Interviewer: The target is a CRM domain-containing protein from Zetaproteobacteria: MALSSKERKELKARAHHLKPVIRIGQKGITENLVLETEQALDTHELIKVHIAGENGSECKASGLELARQSHAEVVDHIGKTTILYRKQQTQS

The starting antibody Fv, numbered sequentially along each chain, is: VH: EVQLQESGAELMKPGASVKISCKATGYILGSRLFEWIKQRPGHSLEWIGEIDYKRGRTYYNEKVKGKVTFTADASSNTAYMQLSSLTSEDSAVYYCARVSLEGAYWGQGTTLTVSS VL: DIELTQSPATLSVTPGDSVSLSCRASQSVDGYLHWYQQKSHESPRLLIKYASLLQSGIPSRFSGSGSGTDFTLSINSVETEDFGVYFCQQLRGLPYTFGGGTKLDIK

Backbone model:
């Protein structure tokens, strides 16, 4: 569940070159956005999220909310970008 | 305007069951989780669990497993919490809540008193 | 379960004082912490989301800080309407536990 400092540092390095594949827009965090985010995490494990908004604190909170609803870890938050990680899990 | 209206106070005997309702107005049921919180007099808030009926998910705090059942009726925008086998330890105010990034909306609380 | 320890249990102040309330988690909750105010016979009122984001409609004299295990709610220049009990809640892991509360009393 929680990432170690070593794991977090490695994931930050991997994320540096990623392009956003998920965007939190004017509608905020909808059920469809959460489902899309979960599918992206299933495919990539590590994704970059762009968050529309004017306020850094609001963008950080949006990143945390999306991570919580998607059962993902927040690796980093830089400006309007949040990096999410969820290790792929075996389906039963 | 978002509002959560809970059912009225209940006076119950030990061993009975009770169903508390929480009617939401001002938003679409099923786009957010409904949470339930217990507060005994003079005590802190205790998170009981949550329901998302669109995703087919409920989660119960392990401390209340077997005592509490959540249901919802999308057509009436109403969530329900049933407590069974009541004891005096179940006497409390029970809140329903919807907490999202846009805000927190709490019902007014339902006072449950269990006495012999 | 993640335990939240709030201190002090009670804080007596005069209107105009500035205060800080502490919430300490038994393990890291990252930024997943909310602050609530509860007055007698009322439902809780959300003040701060995700450690530091002020809820709409809450006066700017309230602010939140911290991450990981140590969190602070600050009230700059307490007003008479601020008296009541303050709770923290973590949302890092189920069950989403609350702290024991800090009662803010008039001196």
């Amino acid at each position: 569940m929680a990432l170690s400092s070593k794991e977090r540092k490695e994931l930050k390095a991997r994320a540096h070159h990623l392009k956003p594949v998920i965007r939190i827009g004017q509608k905020g965090i909808t059920e469809n956005l959460v489902l899309e985010t979960e599918q992206a995490l299933d495919t990539h494990e590590l994704i970059k999220v762009h968050i529309a908004g004017e306020n850094g604190s609001e963008c950080k909170a949006s990143g945390l909310e999306l991570a919580r609803q998607s059962h993902a870890e927040v690796v980093d938050h830089i400006g309007k970008t949040t990096i999410l990680y969820r290790k792929q899990q075996t389906q039963s | 305007e978002v509002q959560l209206q809970e059912s009225g106070a209940e006076l119950m005997k030990p061993g009975a069951s009770v169903k508390i309702s929480c009617k939401a107005t001002g938003y679409i049921l099923g786009s957010r989780l409904f949470e339930w919180i217990k507060q005994r007099p003079g005590h802190s808030l205790e998170w009981i669990g949550e329901i998302d009926y669109k995703r087919g998910r409920t989660y119960y705090n392990e401390k209340v497993k077997g005592k509490v059942t959540f249901t919802a009726d999308a057509s009436s925008n109403t969530a329900y919490m049933q407590l069974s086998s009541l004891t005096s330890e179940d006497s409390a105010v029970y809140y329903c809540a919807r907490v999202s990034l846009e805000g927190a909306y709490w019902g007014q609380g339902t006072t449950l008193t269990v006495s012999s | 379960d993640i335990e939240l320890t709030q201190s002090p249990a009670t804080l007596s102040v005069t209107p105009g004082d500035s205060v800080s309330l502490s919430c300490r988690a038994s393990q890291s909750v990252d930024g997943y912490l909310h602050w609530y105010q509860q007055k007698s016979h009322e439902s809780p009122r959300l003040l701060i989301k995700y450690a530091s984001l002020l809820q709409s409609g809450i006066p700017s004299r309230f602010s939140g800080s911290g991450s990981g295990t140590d969190f602070t709610l600050s009230i700059n220049s307490v007003e008479t309407e601020d008296f009541g009990v303050y709770f923290c809640q973590q949302l890092r892991g189920l069950p989403y536990t609350f702290g024991g509360g800090t009662k803010l009393d008039i001196k």

Designer: All structures and outcomes here are computed predictions, untested by experiment.

Interviewer: The first trial puts aspartate in place of VL Tyr32, arginine in place of VL Tyr50 and glutamate in place of VL Tyr96. These tyrosines meet the target helix around Leu64 and Arg68, Tyr96 only faintly. Is affinity intact?

Designer: No, predicted affinity drops sharply, and no reliable pose emerges. Trading three rings for charges probably removes essential packing.

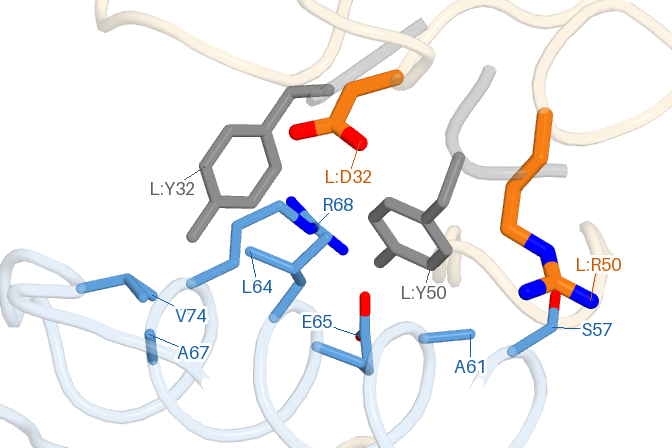
VL Tyr50Arg and Tyr32Asp near target Leu64, Glu65 and Arg68, with old side chains gray, new ones orange and target residues blue. Throughout, dashed lines are the polar contacts of just the one model drawn; the text counts only contacts that most of the models share.

Interviewer: Evaluate tyrosine in place of VH Arg55, which has no steady contact, with glycine in place of VH Ser100, which grazes target Glu65.

Designer: It probably matches the template, still the starting design. Tyr55 rests against target Leu35 without evident benefit.

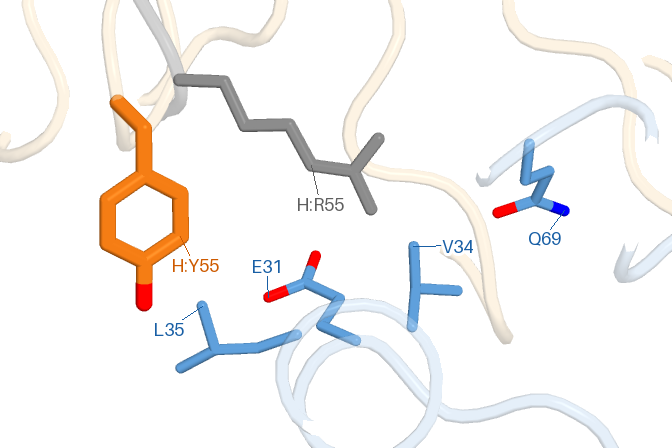
VH Arg55Tyr with target Val34 and Leu35.

Interviewer: I'm tempted to skip serine in place of that same VH Arg55. Would I miss a better binder?

Designer: No, predicted binding is about the same. Serine makes no lasting contact either.

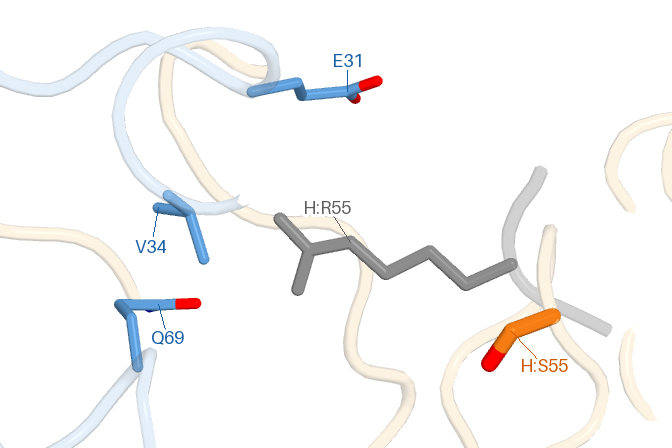
VH Arg55Ser with target Glu31, Val34 and Gln69.

Interviewer: With glutamate in place of VH Arg55, would the binder lose grip?

Designer: No, its modelled grip holds. Glutamate also finds no partner, so charge here seems unimportant in this template.

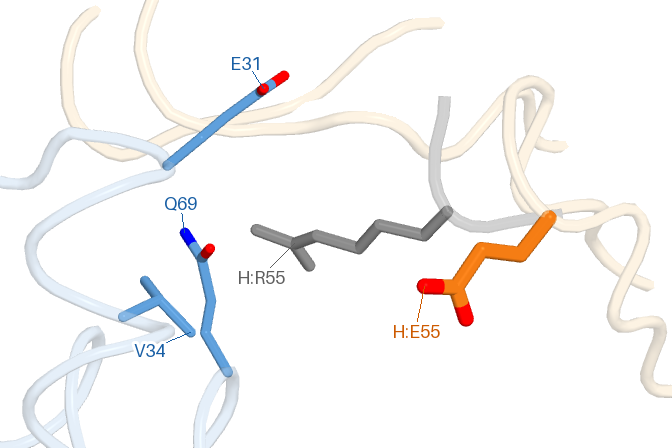
VH Arg55Glu with target Glu31, Val34 and Gln69.

Interviewer: Take lysine in place of VH Arg32, histidine in place of VH Leu101 and phenylalanine in place of VL Tyr96. Of these, only Leu101 packs steadily, against target Ala61, Ser62 and Glu65. Could this weaken the interaction?

Designer: Yes, it likely weakens it greatly. The pose shifts, His101 loses target Ser62, and Phe96 leans on target Arg68. Polar histidine may fit this helix face poorly, but no change is isolated.

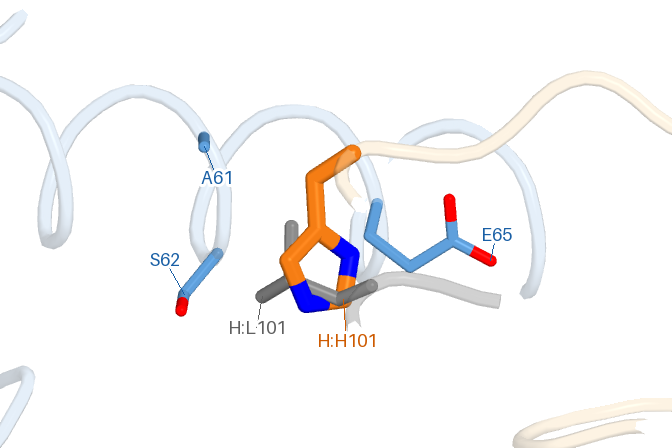
VH Leu101His with target Ala61, Ser62 and Glu65.

Interviewer: VL Val29 has no steady contact, while VL Arg92 forms a salt bridge with target Glu73. After leucine in place of Val29 and glutamate in place of Arg92, how well does it bind?

Designer: Probably about as well as before. Glu92 faces a like charge, but new VH salt bridges to target Arg68 and Glu38 may compensate.

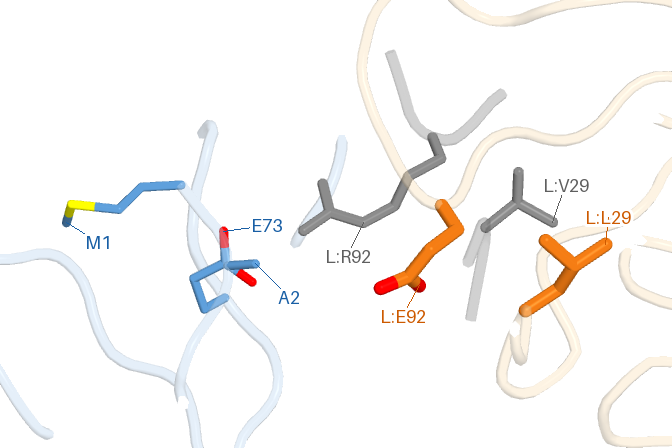
VL Arg92Glu and Val29Leu with target Met1, Ala2 and Glu73.

Interviewer: Does affinity survive tyrosine in place of that bridging VL Arg92, plus lysine in place of VH Leu29, which holds nothing?

Designer: Predicted affinity increases, and this becomes the template. Tyr92 hydrogen-bonds to target Arg8, and Lys29 to the backbone of target Lys27. VH also gains salt bridges and packing on target His71. Anchoring at separate spots may help, though neither change earns sole credit.

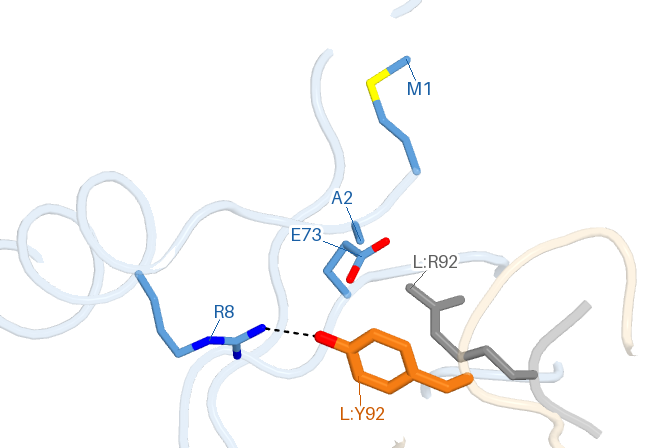
VL Arg92Tyr with target Arg8 and Glu73.

Interviewer: Evaluate glycine in place of VL Tyr50. That CDR-L2 tyrosine covers target Ala61, Leu64 and Glu65, and hydrogen-bonds to Glu65 and Arg68.

Designer: It probably underperforms the template by far. Glycine touches nothing, and VH contacts with target His71 vanish too, suggesting the ring steadies the whole pose.

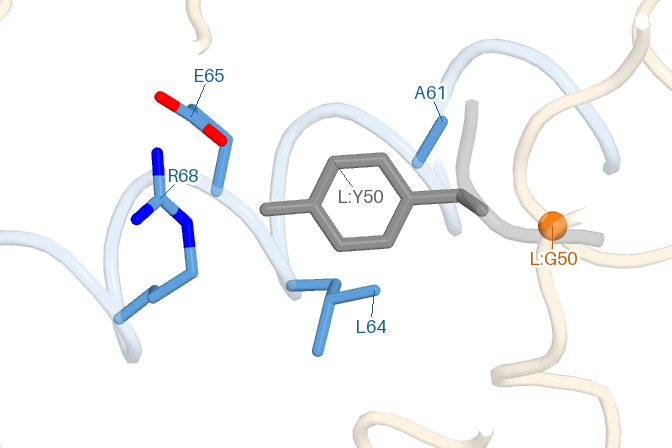
VL Tyr50Gly with target Ala61, Leu64, Glu65 and Arg68.

Interviewer: VL Asp30 now pairs with target Lys60. Would skipping glycine in place of Asp30 mean missing a better binder?

Designer: No, predicted binding declines. Glycine offers the lysine no countercharge, so that salt bridge appears useful.

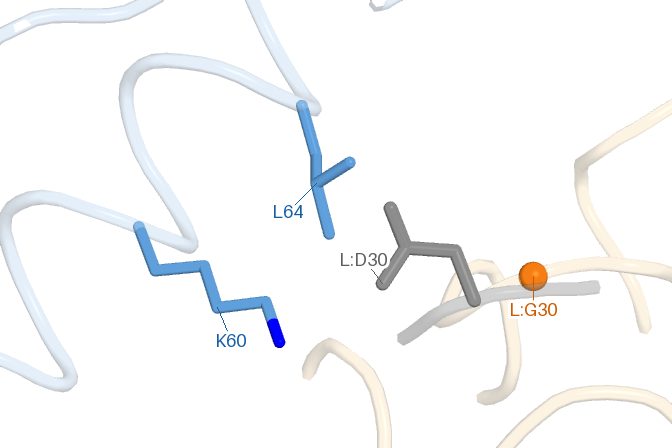
VL Asp30Gly with target Lys60 and Leu64.

Interviewer: VH Ser31 skims target Glu31 and Gln69. VL Tyr32 packs against target Leu64 and Val74 and bonds to Leu64's backbone. Would arginine in place of Ser31 and phenylalanine in place of Tyr32 loosen the grip?

Designer: No, the computed grip is similar. Phe32 keeps the packing without the hydrogen bond. Arg31 reaches target Val34, Gln69 and His71, but two VH salt bridges disappear, perhaps cancelling the gain.

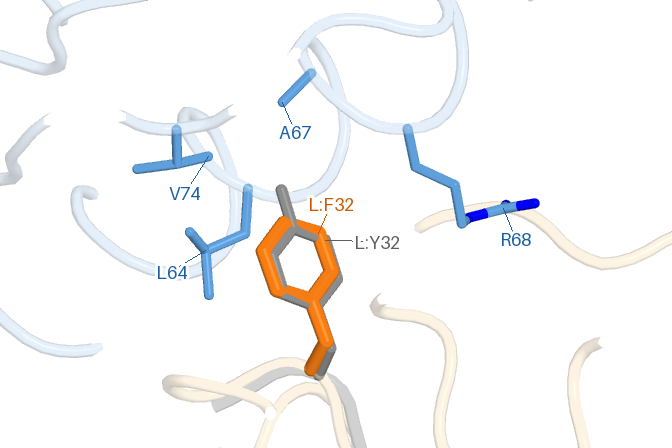
VL Tyr32Phe with target Leu64, Arg68 and Val74.

Interviewer: In VH, try glycine in place of Arg32, isoleucine in place of Glu50 and glycine in place of Ser100. Arg32 now grips target Glu31 and Glu38, Glu50 bonds to target His71, and Ser100 only brushes the helix. Could this weaken binding?

Designer: Yes, it likely does. The pose moves, Gly32 loses contact and Ile50 merely grazes target Arg68. The lost polar pairings are plausible causes, since Gly100 was tolerated earlier.

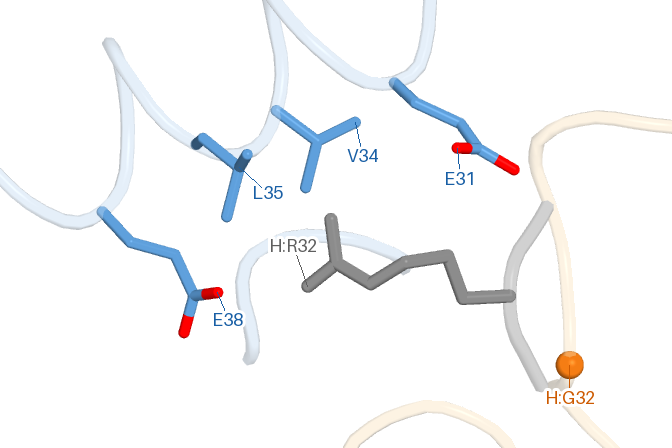
VH Arg32Gly with target Glu31 and Glu38.

Interviewer: After asparagine in place of the lightly touching VH Ser31 and glutamate in place of the helix-covering VL Tyr50, how does it bind?

Designer: Probably far less well. The pose shifts, Asn31 barely reaches target Gln69, and Glu50 makes no steady contact. I suspect the missing ring, and possibly repulsion from target Glu65.

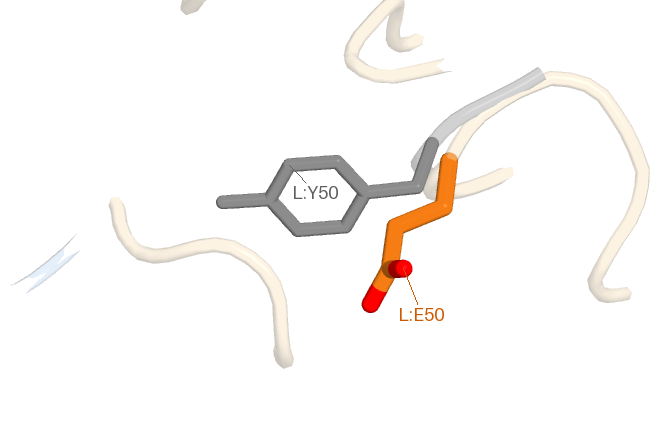
VL Tyr50Glu, with the old binder overlaid on the new pose and no target residue near enough to draw.

Interviewer: Does arginine in place of VL Tyr32, the ring on target Leu64 and Val74, leave affinity intact?

Designer: Predicted affinity actually rises, making this the template. Arg32 still packs against Leu64, presumably through its long aliphatic stem, but loses the backbone hydrogen bond. The contacts don't explain the gain.

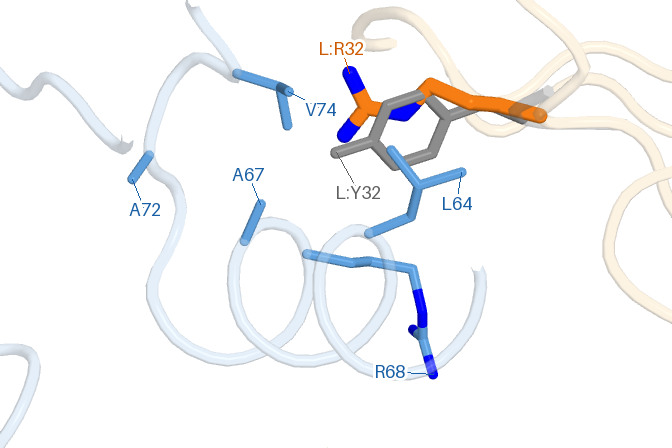
VL Tyr32Arg with target Leu64, Arg68 and Val74.

Interviewer: Evaluate valine in place of VH Ile28, isoleucine in place of VH Arg57 and valine in place of VL Gly31. Ile28 grazes target Glu31, Arg57 sits near target Arg86, and Gly31 has no partner.

Designer: It probably outperforms the template, and replaces it. Val31 packs against target Lys60, while Val28 and Ile57 make no steady contact. Added packing and relief of arginine-arginine repulsion could both contribute.

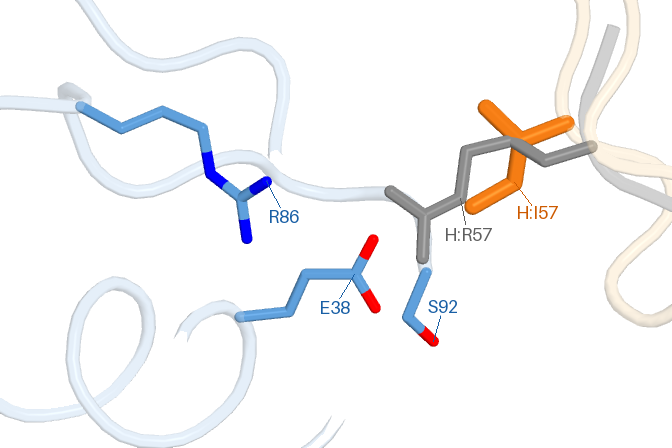
VH Arg57Ile with target Glu38, Arg86 and Ser92.

Interviewer: Consider histidine in place of VL Tyr50, still packed and bonded to target Glu65, with glycine in place of the peripheral VH Ser100. Would skipping this cost me a better binder?

Designer: No, predicted binding falls steeply. Gly100 keeps its faint contacts. His50 retains target Ala61 and Leu64 but loses Glu65, so a smaller ring without the hydroxyl seems insufficient.

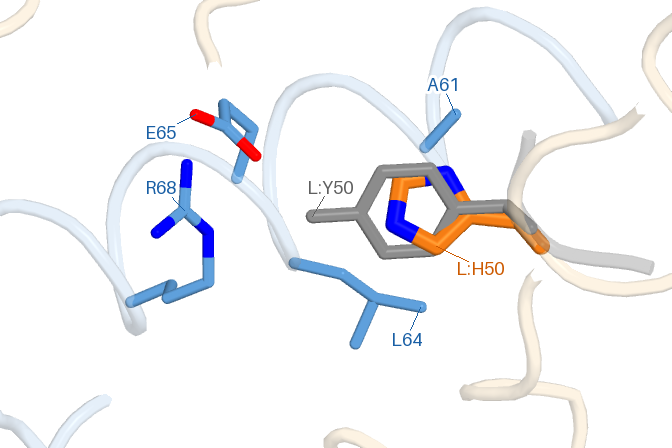
VL Tyr50His with target Ala61, Leu64 and Glu65.

Interviewer: VH Leu101 lies on target Ser62 and Glu65, and VL Tyr96 on target Arg68. With isoleucine in place of Leu101 and phenylalanine in place of Tyr96, would it lose grip?

Designer: No, the expected grip is unchanged, so the template stays. Ile101 meets target Ala61 and Glu65, and Phe96 still covers Arg68. Similar nonpolar shapes apparently suffice.

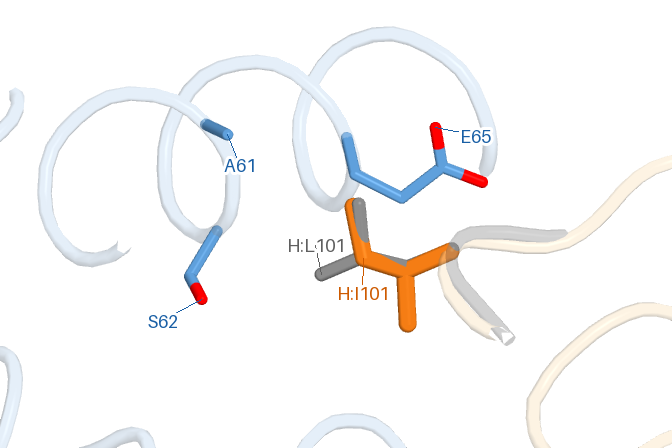
VH Leu101Ile with target Ala61, Ser62 and Glu65.

Interviewer: Which design is best overall?

Designer: The one carrying VH Val28, Lys29 and Ile57 with VL Val31, Arg32 and Tyr92. It has a confidently modelled interface and is predicted to bind far better than the start: VH: EVQLQESGAELMKPGASVKISCKATGYVKGSRLFEWIKQRPGHSLEWIGEIDYKRGITYYNEKVKGKVTFTADASSNTAYMQLSSLTSEDSAVYYCARVSLEGAYWGQGTTLTVSS VL: DIELTQSPATLSVTPGDSVSLSCRASQSVDVRLHWYQQKSHESPRLLIKYASLLQSGIPSRFSGSGSGTDFTLSINSVETEDFGVYFCQQLYGLPYTFGGGTKLDIK

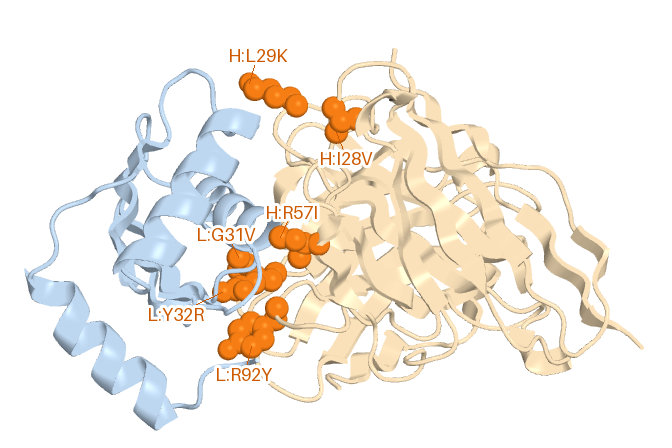
The final complex, target pale blue and binder pale orange, with changed side chains as orange spheres.

Interviewer: What does this target want from a binder?

Designer: The predictions favor covering the target helix from Lys60 to Gln69. Tyrosine at VL 50 looks central, supplying both packing and hydrogen bonds to target Glu65, and every variant replacing it fares far worse. Around it, they favor an aliphatic residue at VH 101, a ring at VL 96 against target Arg68, and aspartate at VL 30 for target Lys60. VL 32 needs reach to target Leu64, with arginine preferred over tyrosine.

Polar partners complete the modelled interface: VH Arg32 for target Glu38, VH Glu35 for target Arg68, and VH Glu50 for target His71. VH Lys29, VL Tyr92, VL Val31 and VH Ile57 are favored only as parts of combined changes.

The predictions argue against shrinking or charging VL Tyr50, removing the acid at VL 30, or stripping VH Arg32 and Glu50 together.